The target is a halobacterial output domain-containing protein from Natronorubrum, possibly a single domain of it.

Target sequence: MKSHYDQQIITDGGTETFIKREPNEPVSQTIIRGIAEIEGVPECNLSPLYNSVEPELLNRLMKHSQRHQSDLSIEFTYEGWTILVRGDKEIKITDDALNCKNS

Starting nanobody, numbered sequentially along the chain: QVQLQESGGGLVQPGGSLTLSCAASGYTFSTSLFGWFRQAPGKENEGVAAISHNGYVMTYADSVKGRFTISRDNAKDTVYLRMNSLKPEDTAIYYCASAEGSKIRGRIFDYWGQGTQVTVSS

In silico complex, binder last:
């Protein structure tokens, strides 16, 4: 880290970021909110999540997994980030080697 | 008049654990992003972890992932850094820092504490 006061940018593959779900928040909304907060942009400026994963099906699958305590893990790319969703755990976001550096 | 005061540093053996605390005073705690930074002897300042104002987004440097956990308690105006599996290379002065009204990405931190020494040595 060179800057005395700069925080490491999440996008450089040298950081891990976790997003907690708010109470009663669907997983799909948690993803959108978290990415918007990280990037400092309104949610409407993000591409539709639907283009990466069907949000209602994601939410239903994760609810089913939680109800049955299965060890389900879903990983996909959205807005240049790798998104990992597991059961009732925090959502993990990482930047992979092929991402856009300035996203 | 924001002031940050770190505590909890000390000497610990490799593999040990330590929790740092950062007590904040001033009326901007609930709207502030917080981070932990460290500076080892002869090295430049390094960002370690950051936590959003609402506590829902947390970012960690690769060098500490899986070992360190940042958290905040808005009722006590305190930010924590729980450090597990400590290594000699974690030896540094650790600084708490804050920034007002911003998102995590690309953040310049406005307020800094005095630092607390963490030494990992057998």
């Amino acid at each position: 880290m060179k800057s005395h006061y700069d925080q490491q940018i999440i996008t450089d593959g040298g950081t891990e970021t976790f997003i907690k779900r708010e109470p009663n928040e669907p997983v799909s909304q948690t993803i959108i909110r978290g990415i918007a907060e990280i990037e400092g942009v309104p949610e409407c400026n993000l591409s539709p999540l639907y283009n990466s994963v069907e949000p209602e099906l994601l939410n239903r699958l994760m609810k089913h997994s939680q109800r049955h305590q299965s060890d389900l893990s879903i990983e996909f790319t959205y807005e240049g980030w790798t998104i990992l969703v597991r059961g009732d755990k925090e959502i993990k976001i990482t930047d992979d080697a092929l991402n856009c550096k300035n996203s | 008049q924001v002031q940050l005061q770190e505590s909890g540093g000390g000497l610990v053996q490799p593999g040990g654990s330590l929790t740092l605390s950062c007590a904040a005073s001033g009326y901007t705690f609930s709207t502030s992003l917080f981070g932990w930074f460290r500076q080892a002897p002869g090295k430049e300042n390094e960002g370690v972890a950051a936590i959003s104002h609402n506590g829902y987004v947390m970012t960690y440097a690769d060098s500490v992932k899986g070992r360190f956990t940042i958290s905040r308690d808005n009722a006590k105006d305190t930010v924590y850094l729980r450090m597990n599996s400590l290594k000699p290379e974690d030896t540094a002065i650790y600084y708490c820092a804050s920034a007002e009204g911003s998102k995590i990405r690309g953040r310049i931190f406005d307020y800094w504490g005095q630092g607390t020494q963490v030494t990992v040595s057998s």

All structures and binding outcomes here were computed, and none was measured in an assay.

## Mutant 1: S102G, K103Y, I108P

Together, these CDR3 replacements left predicted binding about the same, and the starting design remained the running best. Lys103 had rested against target Gly40, whereas tyrosine only grazed it and Glu37. Positions 102 and 108 had little or no target contact before or after.

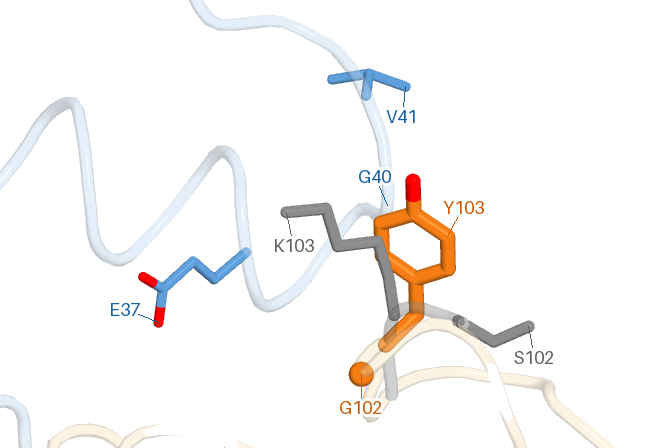
K103Y and S102G near target Glu37 and Gly40, with old side chains gray, new ones orange and target residues blue. The close-ups each come from a single predicted structure, whose polar contacts are dashed; the discussion ignores those that don't recur across predictions.

## Mutant 2: Y56G

The calculation was essentially indifferent to Y56G in CDR2, so it was set aside. Glycine gave up the ring's contacts with target Lys20 and Glu22 but kept the backbone hydrogen bond to Lys20. Binder Arg105 gained a backbone bond to target Ile38. The ring seemed dispensable.

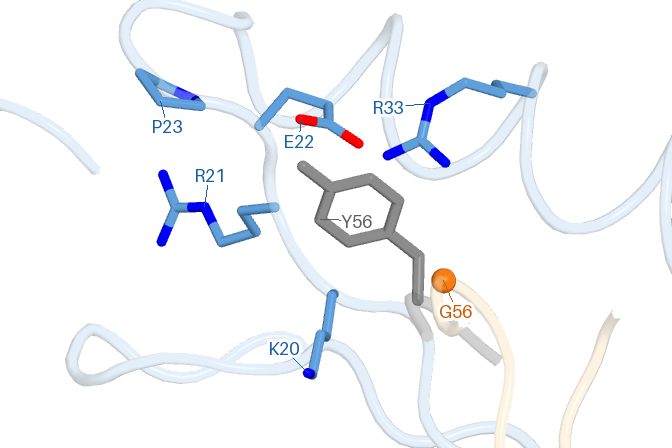
Y56G beside target Lys20 and Glu22.

## Mutant 3: G55P, R105G, F109E

This combination was predicted to bind far worse and was dropped. Arg105 had formed a salt bridge with target Glu39, while Gly55 and Phe109 had only brushed the target. The mutant could not be placed reliably, so its contacts offered no explanation.

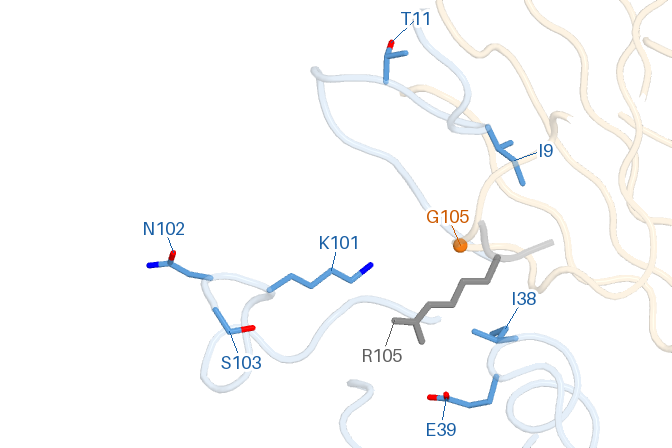
R105G near target Ile38 and Glu39.

## Mutant 4: Y56G, V57I, M58F

These CDR2 replacements were predicted to strengthen binding, and the mutant became the running best. Ile57 kept valine's contacts with target Glu37 and Ile38 and also reached Ile19 and Gly34. Phe58 retained methionine's backbone bond to target Phe18 and its contacts with Phe18 and Lys20, adding Glu90.

Since Y56G alone had been neutral, fuller hydrophobic packing at 57 or 58 probably helped, though their shares could not be separated.

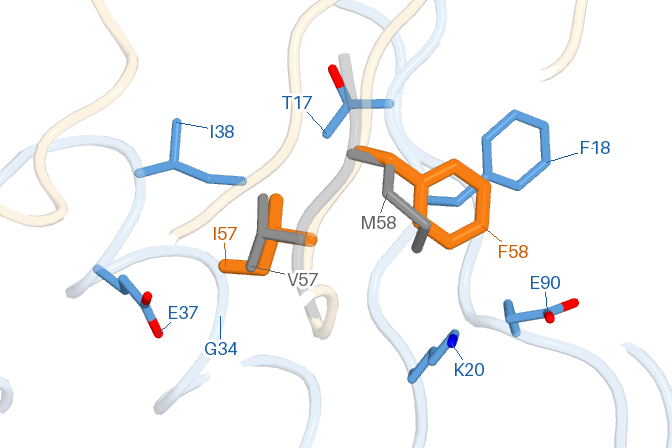
V57I and M58F among target Phe18, Lys20, Glu37, Ile38 and Glu90.

## Mutant 5: G55N, S102A, R105W

The calculation strongly disfavored this set, and mutant 4 stayed. Arg105 had made salt bridges with target Asp12, Glu39 and Asp95, bonded to the Ile38 backbone and lain against Trp81. Uncharged tryptophan lost all of this and touched Ile10 instead. Contacts at 55 and 102 were unchanged, though that did not clear those replacements.

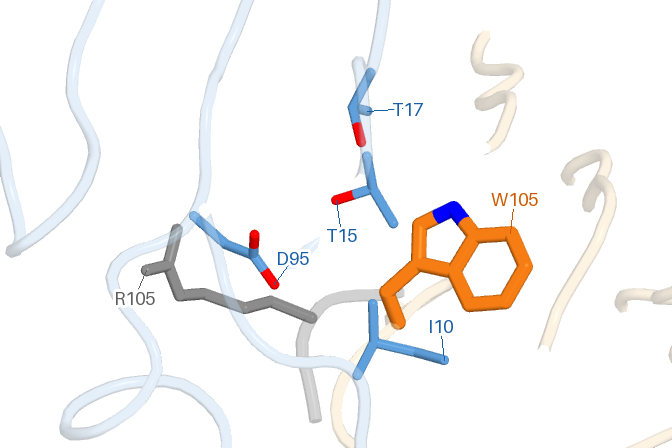
R105W near target Ile10 and Asp95, with the old binder laid onto the new pose.

## Mutant 6: G55N

Alone, G55N was predicted to weaken binding greatly and was discarded, so mutant 5's loss need not have come from tryptophan. Both residues merely skimmed target Lys20, although binder Thr59 lost its hydrogen bond to the target Glu16 backbone. Perhaps CDR2 needs a backbone shape that glycine adopts most easily, which would also fit the proline in mutant 3.

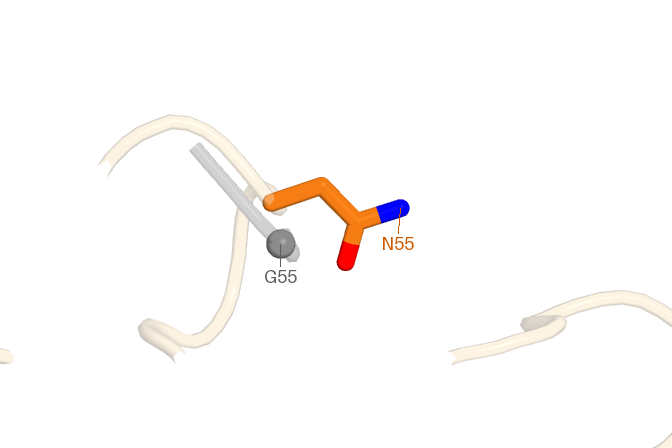
G55N, with no target residue close enough to be drawn.

## Mutant 7: G56Y, F58M, F109Y

Two reversions plus F109Y in CDR3 were predicted to bind worse, leaving mutant 4 in place. Tyr56 regained its contacts with target Lys20 and Glu22, and Tyr109 met Ile9. Met58, however, lacked phenylalanine's side-chain contacts with target Phe18 and Glu90, a plausible but unisolated cause.

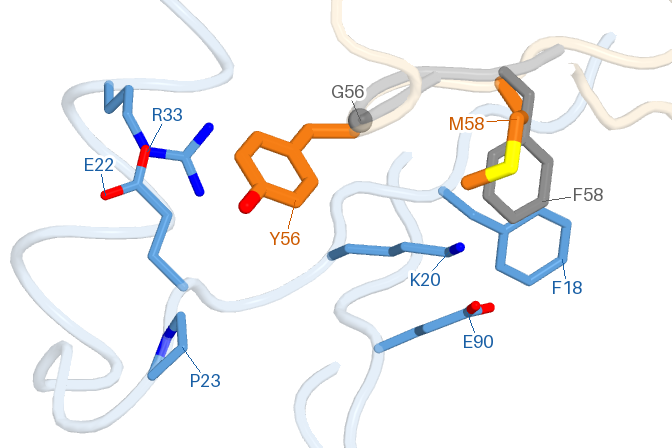
F58M and G56Y near target Phe18, Lys20, Glu22 and Glu90.

## Mutant 8: K103Y

The calculation favored K103Y, which gave a new running best. Lysine had lain against target Glu39 and Gly40. Tyrosine instead settled against Thr11 and Glu37, with a backbone hydrogen bond to Glu37, while binder Gly106 gained a bond to target Thr11. The ring may have seated CDR3 better. Mutant 1 had shown no gain with this replacement, but had different companions and the original CDR2.

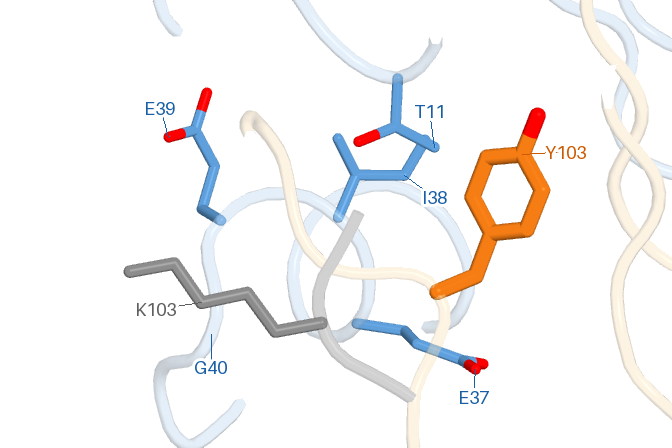
K103Y among target Thr11, Glu37, Glu39 and Gly40.

## Mutant 9: T59N, R105L, R107Q

Predicted binding weakened with these replacements, and none was kept. Asn59 in CDR2 lost threonine's hydrogen bond to target Thr17 and its contacts with Ile10 and Thr15. Leu105 still touched target Trp81 but could not form salt bridges with Glu39 and Asp95. Gln107 lost a backbone bond to target Thr11. Any of these losses could have mattered.

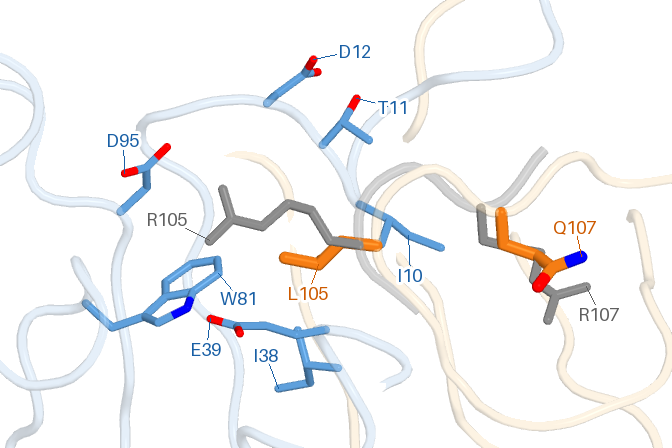
R105L and R107Q near target Thr11, Glu39, Trp81 and Asp95.

## Mutant 10: F58E

F58E was predicted to bind worse and was not adopted. Glutamate kept the backbone bond to target Phe18 and formed a salt bridge with Lys20, but gave up the ring's packing against Phe18, Lys20 and Glu90. An ion pair apparently could not replace that broad surface.

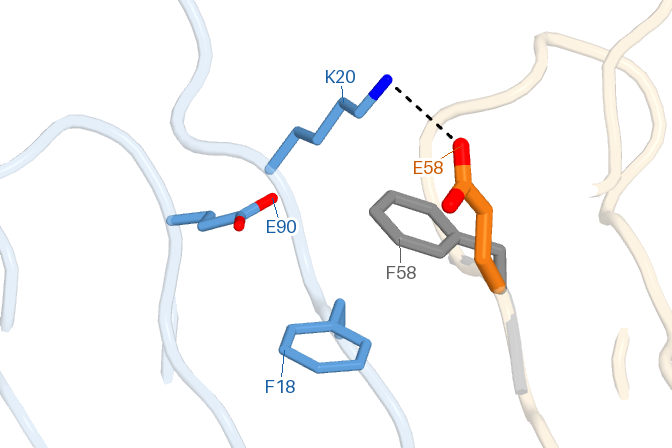
F58E facing target Phe18, Lys20 and Glu90.

## Mutant 11: F58A

Alanine at the same position was heavily disfavored by the calculation, so Phe58 stayed. Only the backbone bond to target Phe18 survived there. With neither the ring's bulk nor glutamate's salt bridge, alanine presumably left the patch uncovered.

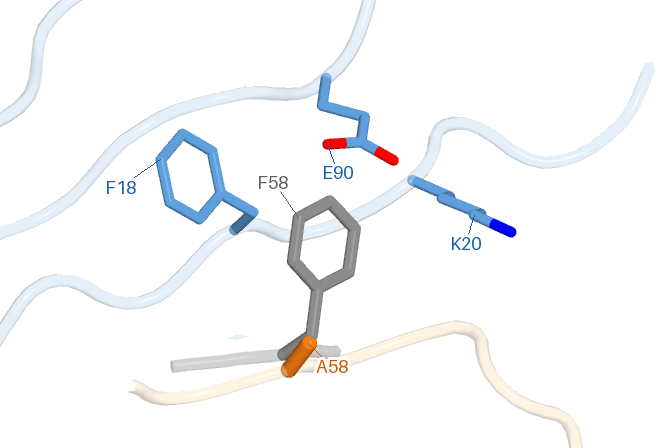
F58A facing target Phe18, Lys20 and Glu90.

## Mutant 12: T59Y

Predicted binding fell sharply with T59Y, and mutant 8 remained the running best. Threonine had nestled among target Ile10, Thr15 and Thr17, hydrogen-bonding to Thr17. No trustworthy complex emerged for tyrosine, whose ring may have been too large for the space.

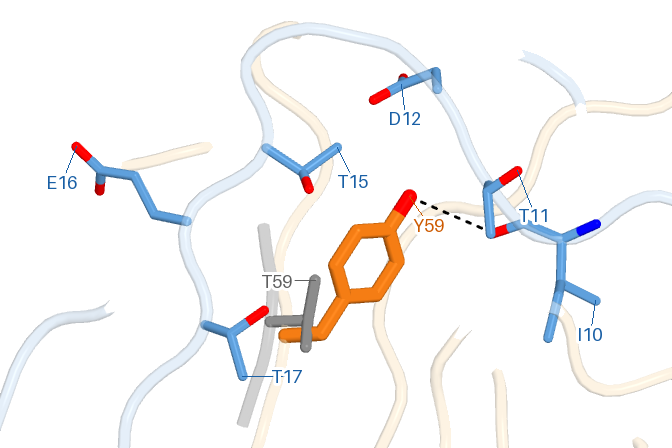
T59Y near target Ile10, Thr15 and Thr17.

## Mutant 13: S102Y

S102Y was predicted to weaken binding and was left behind. Serine and tyrosine both just grazed target Glu37. Binder Gly106 lost its bond to target Thr11, but Ile57 and Tyr103 gained contacts, so the interface did not clearly explain the decline.

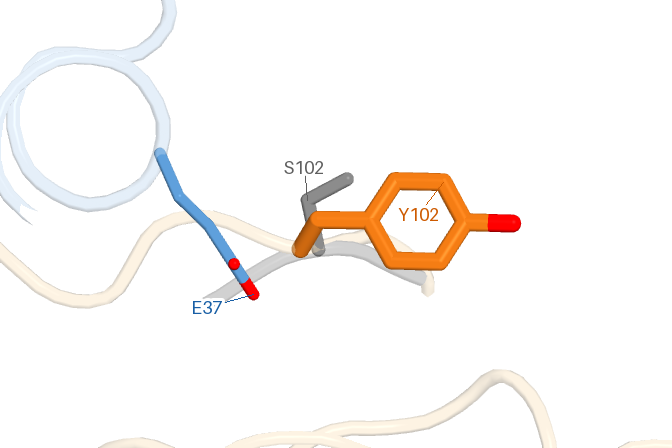
S102Y beside target Glu37.

## Mutant 14: I108P

With I108P the nanobody was predicted to bind better, and this mutant became the running best. Isoleucine had brushed target Tyr5, Gln8 and Ile9, whereas proline made no lasting contact, and binder Gly106 lost its bond to target Thr11. Contacts did not account for the gain. Proline restricts the backbone and may have steadied this version of CDR3, although mutant 1 had shown no benefit.

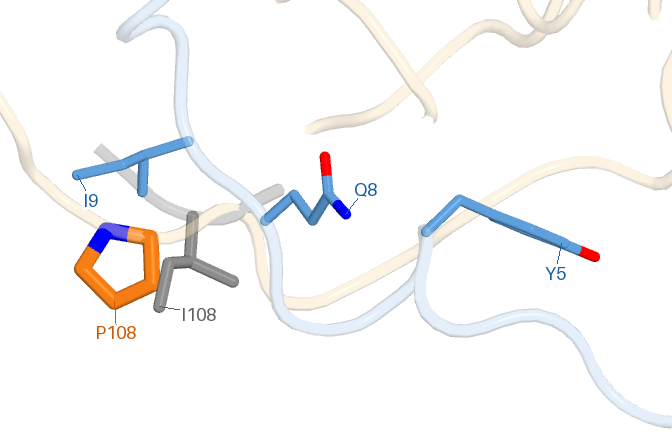
I108P near target Tyr5, Gln8 and Ile9.

## Mutant 15: T59Q

The calculation strongly disfavored T59Q, so threonine was retained. Glutamine still hydrogen-bonded to target Thr17 but exchanged contact with Thr15 for Ile10, and binder Tyr103 lost its bond to target Glu37. Considered alongside asparagine and tyrosine, this suggested that threonine's compact, branched shape mattered beyond its hydrogen bond.

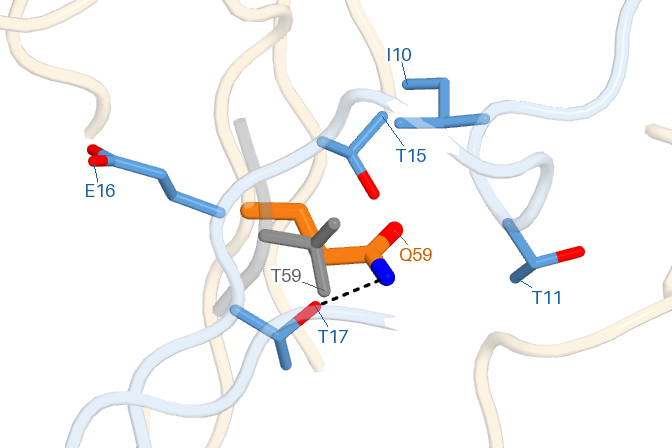
T59Q near target Ile10, Thr15 and Thr17.

## Mutant 16: R105N

R105N was predicted to bind far worse and was rejected. Asparagine preserved the backbone bond to target Ile38 and contact with Trp81, but lost the salt bridges to Glu39 and Asp95. Arginine's reach and charge were the likely missing features, consistent with the glycine, tryptophan and leucine mutants.

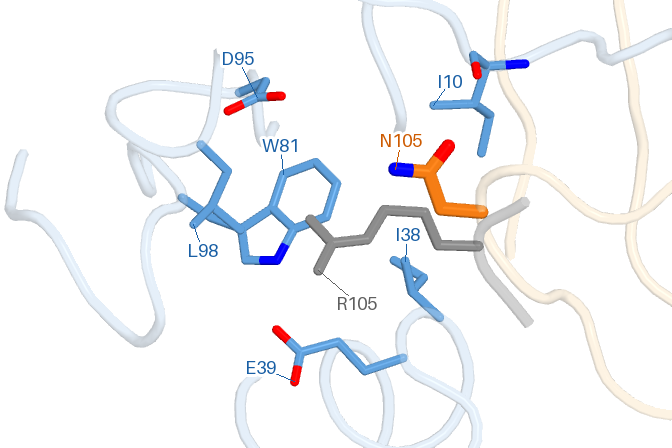
R105N near target Ile38, Glu39, Trp81 and Asp95.

## What the target wants from a binder

The best design was mutant 14, carrying Y56G, V57I, M58F, K103Y and I108P. It was predicted to bind far better than the start, with a confidently modelled interface.

Final sequence: QVQLQESGGGLVQPGGSLTLSCAASGYTFSTSLFGWFRQAPGKENEGVAAISHNGGIFTYADSVKGRFTISRDNAKDTVYLRMNSLKPEDTAIYYCASAEGSYIRGRPFDYWGQGTQVTVSS

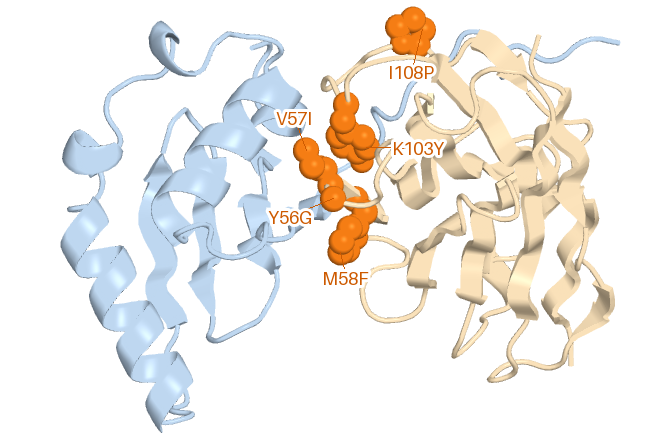
The final complex, with the target pale blue, the binder pale orange and side chains that differ from the start as orange spheres.

The predictions favor backbone pairing of binder positions 56, 58, 60 and 62 with target Lys20, Phe18, Glu16 and Gly14. Along this stretch, they favor an aromatic ring at 58 over target Phe18 and a compact threonine at 59 against Thr17. Hydrophobic Ile57 fits against the target's helix, though it was never tested alone, and position 56 needs no side chain.

In CDR3, they favor tyrosine at 103 against target Glu37, arginine at 105 reaching Glu39 and Asp95, and proline at 108, perhaps for loop shape. They disfavor replacing Gly55, making 58 small or acidic, enlarging 59, putting tyrosine at 102 and removing the positive charge at 105.